Client: The target is a CopC domain-containing protein from Pseudomonadota, with this sequence: MKILHILAAAPVFLMSALPASAHTMIASSNIEEGAELAAAPEAFEFSFGKEVGLASLELETSEGEAIDLSFKRPQQMNEQFSVPLPALDTGSYVLKWRAVAKDGHVMQGEIDFTIAG

The starting minibinder is: SLMGKIMYYFRRYFEVMQEIKKLPPAEAAAKLRGFLNQWSGLIQEMKSRRLTQRQEELLKIHIEIEQELKEELARLIRAAQ

Consultant: All structures and binding outcomes here are computed predictions, not measurements.

Client: Following M17G/R75V, how does the binder compare with the starting design?

Consultant: Binder M17, in helix 1, rests against target Q75, while binder R75, in helix 3, has no lasting contact. The variant is predicted to bind worse. Glycine gives up the Q75 contact and may loosen the helix, although binder F10 now reaches target M77. The starting design remains the parent.

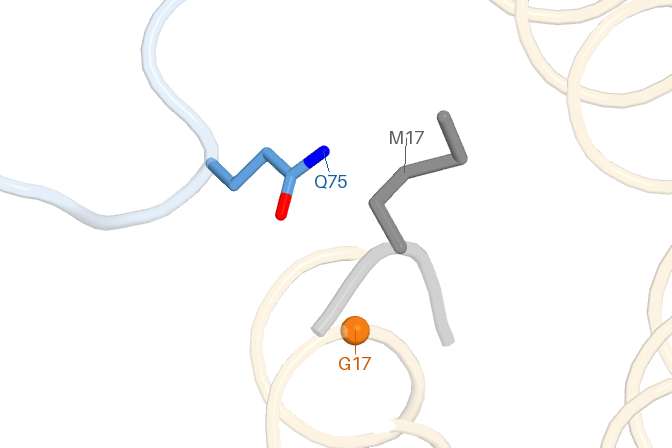
M17G beside target Q75, with the old side chain gray, the new one orange and target residues blue. Each close-up shows one of several predicted models, with close polar atoms joined by dashes; the description keeps to bonds found in a majority of the models.

Client: Is the F10W/F14L variant worth pursuing for binding?

Consultant: In helix 1, F10 sits on target V100, and F14 covers target loop residues Q75, Q76 and M77. No, predicted binding is worse. W10 still meets V100, but L14 keeps only Q75, suggesting that leucine is too small to span the loop. W10 could also contribute.

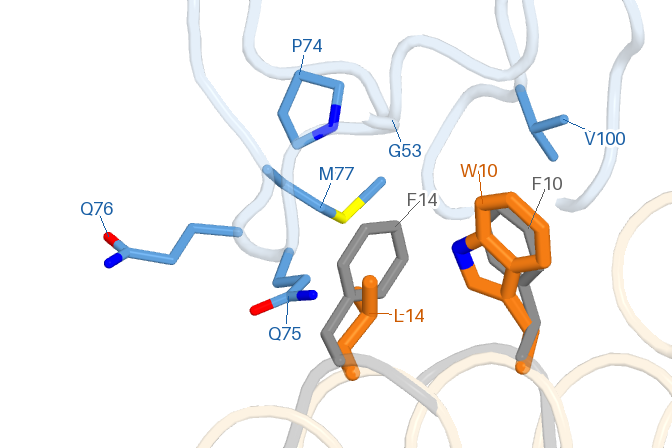
F10W/F14L with target G53, P74, Q75, Q76, M77 and V100.

Client: Would R54T/E68I bind any differently from the parent?

Consultant: Both lie in helix 3. R54 hydrogen-bonds to the target's D103 backbone and leans on its G104 and H105; E68 forms a salt bridge with target R73. Yes, more weakly, by prediction. T54 only grazes G104, and I68 touches R73 without pairing its charge. Binder M17 and I65 also lose their contacts, so several losses may add up.

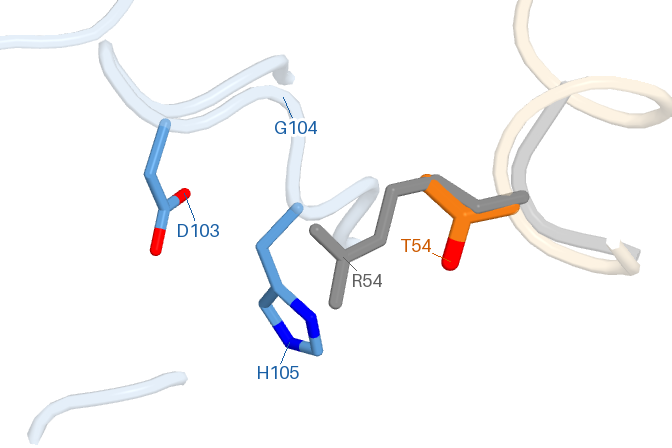
R54T with target D103, G104 and H105.

Client: Can you tell me whether F14L/I65Q damages the interface?

Consultant: F14 spans target Q75 to M77, and I65, in helix 3, lies against target R73. Yes, predicted binding suffers greatly. The binder cannot be placed reliably, so its new contacts are unknown. Removing nonpolar surface from both helices at once may be the cause.

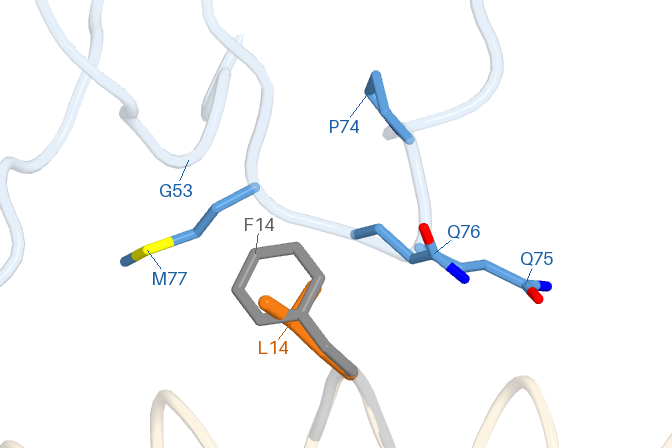
F14L with target G53, P74, Q75, Q76 and M77.

Client: What does Q18T do to the strength of the complex?

Consultant: Q18, in helix 1, only brushes target Q75 and Q76. The substitution is predicted to weaken the complex. Threonine brushes the same residues, so the contacts do not explain the result.

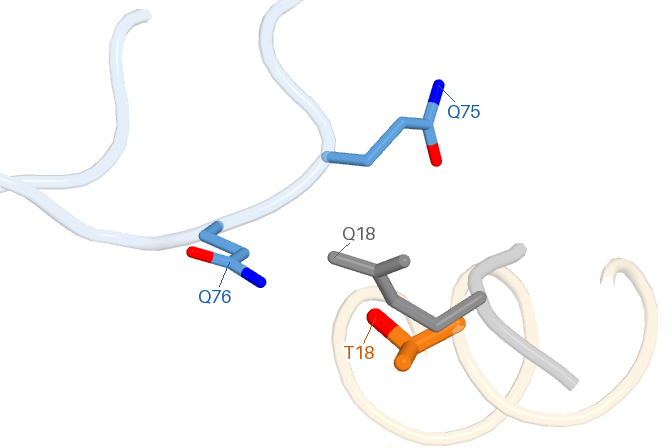
Q18T with target Q75 and Q76.

Client: Does R11F/Y13W reduce affinity?

Consultant: In helix 1, R11 has no stable partner and Y13 lies against target R73. No, predicted affinity seems steady, and the parent stays. F11 reaches target M77 and K102, and W13 adds target Q75, but binder K21 loses its hydrogen bond to Q75. Gains and losses may cancel.

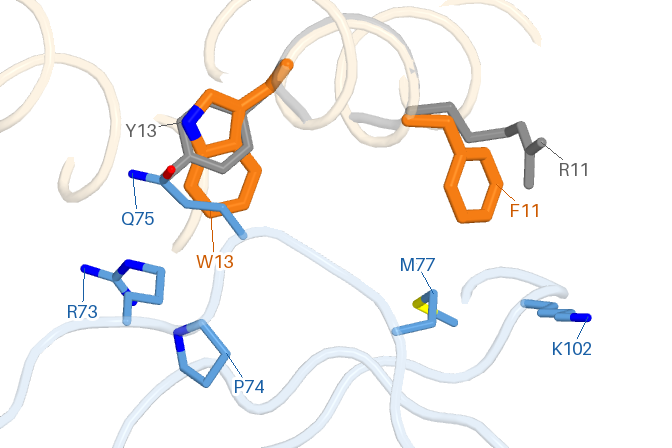
R11F/Y13W, with the old binder laid onto the new pose, near target R73, Q75, M77 and K102.

Client: Following F10Y, how does the binder compare with the parent?

Consultant: F10 is the helix 1 ring on target V100, a strand residue. The variant is predicted to bind far better and becomes the parent. Y10 keeps the same partner, so the contacts leave the gain unexplained. Perhaps the added hydroxyl suits nearby polar backbone while the ring still covers the valine.

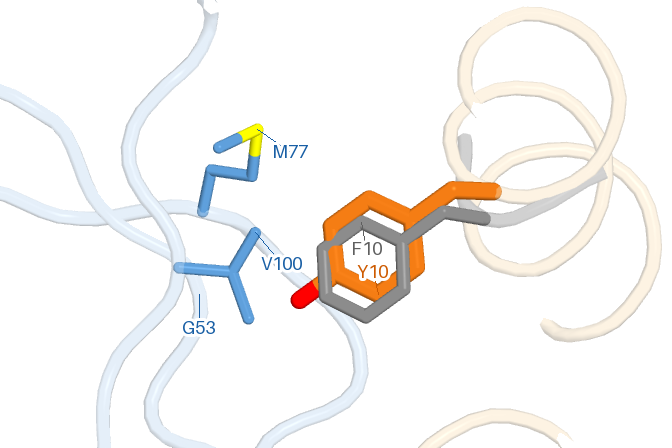
F10Y with target G53, M77 and V100.

Client: Is M7N worth pursuing?

Consultant: M7, early in helix 1, lies over target G104. No, it is expected to bind far worse. N7 hydrogen-bonds to the target's D103 backbone, but neither it nor binder R54 now rests on G104. A new hydrogen bond apparently cannot replace nonpolar cover over that glycine.

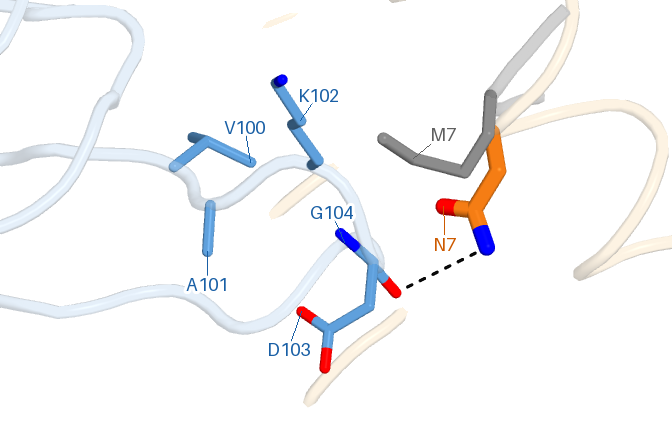
M7N with target V100 through G104.

Client: Would L58M leave the binder binding any differently?

Consultant: L58, in helix 3, nestles against target V100 and V106. Yes, modelled binding is weaker. Methionine touches both valines too, so no lost partner accounts for it. Branched, less flexible leucine may simply fit them better.

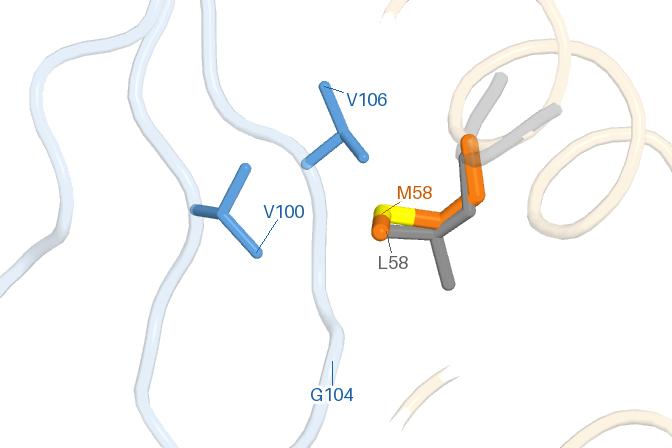
L58M with target V100, G104 and V106.

Client: Can you say whether Y13F damages the interface?

Consultant: In this parent, Y13 only skims target R73. Yes, binding is predicted to suffer badly. Yet F13 and binder E68 both gain packing against R73, so the contacts offer no explanation. A polar group on this ring may matter.

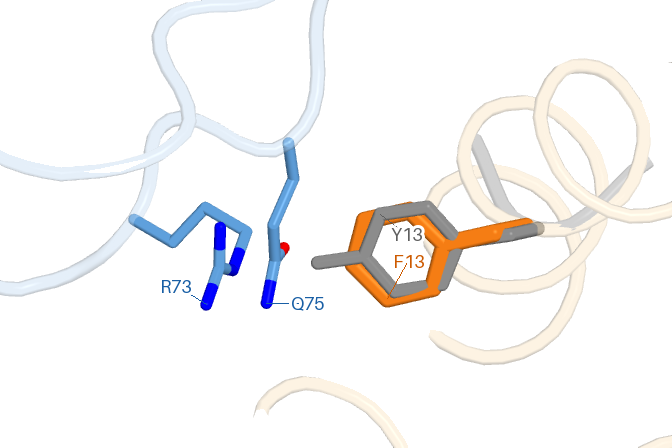
Y13F with target R73 and Q75.

Client: What does R54S/E64R do to the strength of the complex?

Consultant: R54 currently lies on target G104 and H105, hydrogen-bonding to the latter. E64, also in helix 3, forms salt bridges with target R73 and R98. The pair greatly weakens the modelled complex. S54 hardly reaches the target, and R64 puts a positive charge beside R73. Lost packing and repulsion probably both contribute.

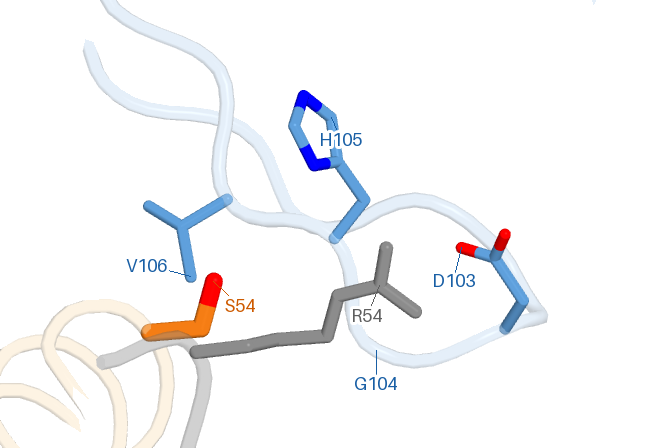
R54S with target D103, G104, H105 and V106.

Client: Does R11H/E68D reduce affinity?

Consultant: R11 still lacks a steady partner, and E68 pairs with target R73. No, predicted affinity increases, and both substitutions join the parent. H11 meets target M77 and K102 and hydrogen-bonds to the K102 backbone. D68 keeps the salt bridge, while binder K21 loses its bond to target Q75. The histidine's contacts are a plausible reason, but neither substitution is tested alone.

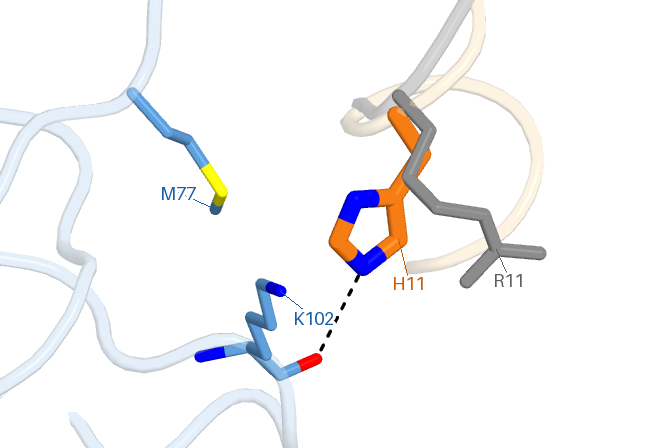
R11H with target M77 and K102.

Client: Following Y13W/K60E, how does binding compare with the parent's?

Consultant: Y13 lightly touches target R73, P74 and Q75; K60, in helix 3, makes no consistent contact. Predicted binding is better, and this variant becomes the parent. W13 settles against R73 and Q75, and E60 forms a salt bridge with target R98, though binder Q18 loses a hydrogen bond to the Q75 backbone. The broader ring, the complementary charge or both may be responsible.

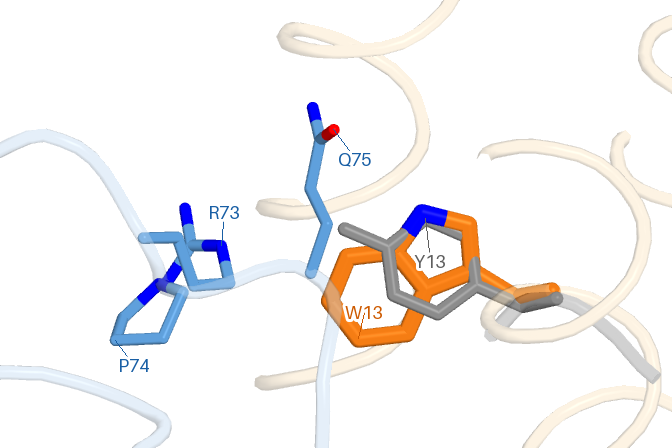
Y13W with target R73, P74 and Q75.

Client: Is W13Y/F14W worth pursuing?

Consultant: W13 rests on target R73 and Q75, and F14 on target Q75 to M77. No, computed binding is far worse. Y13 only skims the loop. W14 keeps the old partners and adds target G53, but binder H11 loses target M77. The bulkier ring may crowd its neighbour, compounding the loss at position 13.

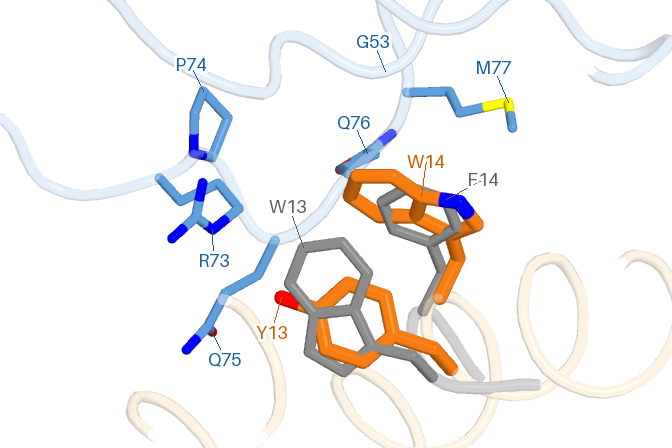
W13Y/F14W with target G53 and R73 through M77.

Client: Would Q44E/R50P bind any differently?

Consultant: Q44, in helix 2, and R50, in a binder loop, have no regular contact with the target. No, the prediction is essentially the same, so the parent is kept. Neither new residue engages the target, which probably explains the tolerance.

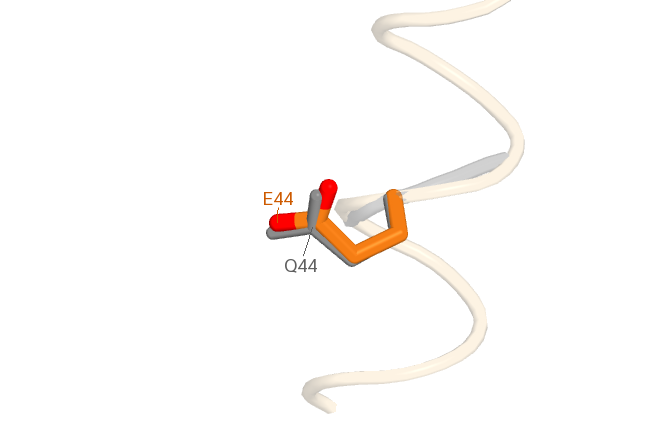
Q44E, with no target residue close enough to be drawn.

Client: Can you tell me whether M3T/I65E damages the interface?

Consultant: M3, in helix 1, grazes target G104, and I65 lies along target R73. Yes, predicted binding suffers. T3 loses touch, and E65 contacts R73 without forming a salt bridge. Binder Y10 and Q18 gain hydrogen bonds to the target backbone, but binder H11 loses target M77. Position 65 may prefer a nonpolar group against arginine's carbon chain, though M3T could share the blame.

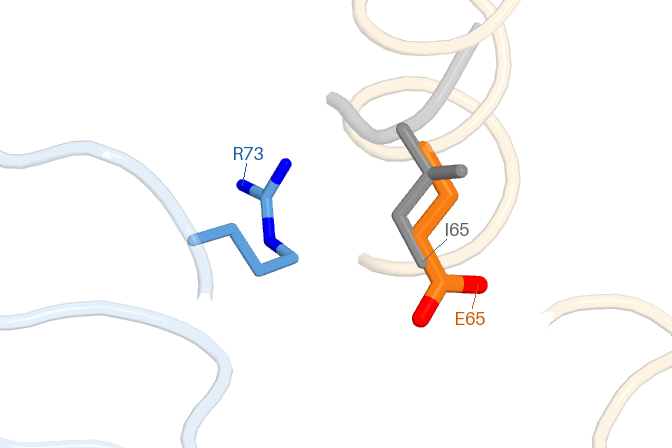
I65E with target R73.

Client: Which design is best overall?

Consultant: The one carrying F10Y/R11H/Y13W/K60E/E68D, which has a confidently modelled interface and is predicted to bind far better than the start: SLMGKIMYYYHRWFEVMQEIKKLPPAEAAAKLRGFLNQWSGLIQEMKSRRLTQRQEELLEIHIEIEQDLKEELARLIRAAQ

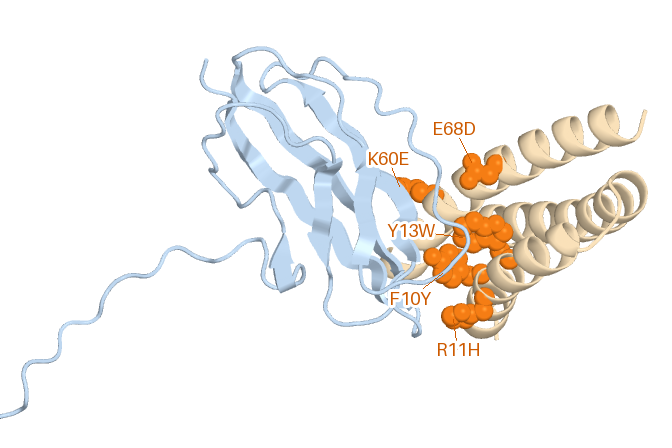
The whole final complex, with the target pale blue, the binder pale orange and side chains that differ from the start as orange spheres.

Client: What does this target want from a binder?

Consultant: On helix 1, the predictions favor well-sized rings. Y10, over target M77 and V100, is the clearest single gain. They also favor H11 at target M77 and K102, W13 at target R73 and Q75, and F14 across target Q75 to M77, although that evidence comes from paired substitutions. Nonpolar M7 should cover target G104.

On helix 3, they favor long R54 over target G104 and H105, nonpolar L58 by target V106, and I65 along target R73. Binder E57 and I61 also touch V106 but are untested. The binder's acidic E60, E64 and D68 complement target R73 and R98.

They argue against shortening binder positions 7, 14, 17 or 54, enlarging 14, making 65 polar or putting a positive charge at 64, mostly on paired evidence. Y13F, Q18T and L58M each lower predicted binding alone, so keeping a contact does not guarantee that a substitution is harmless.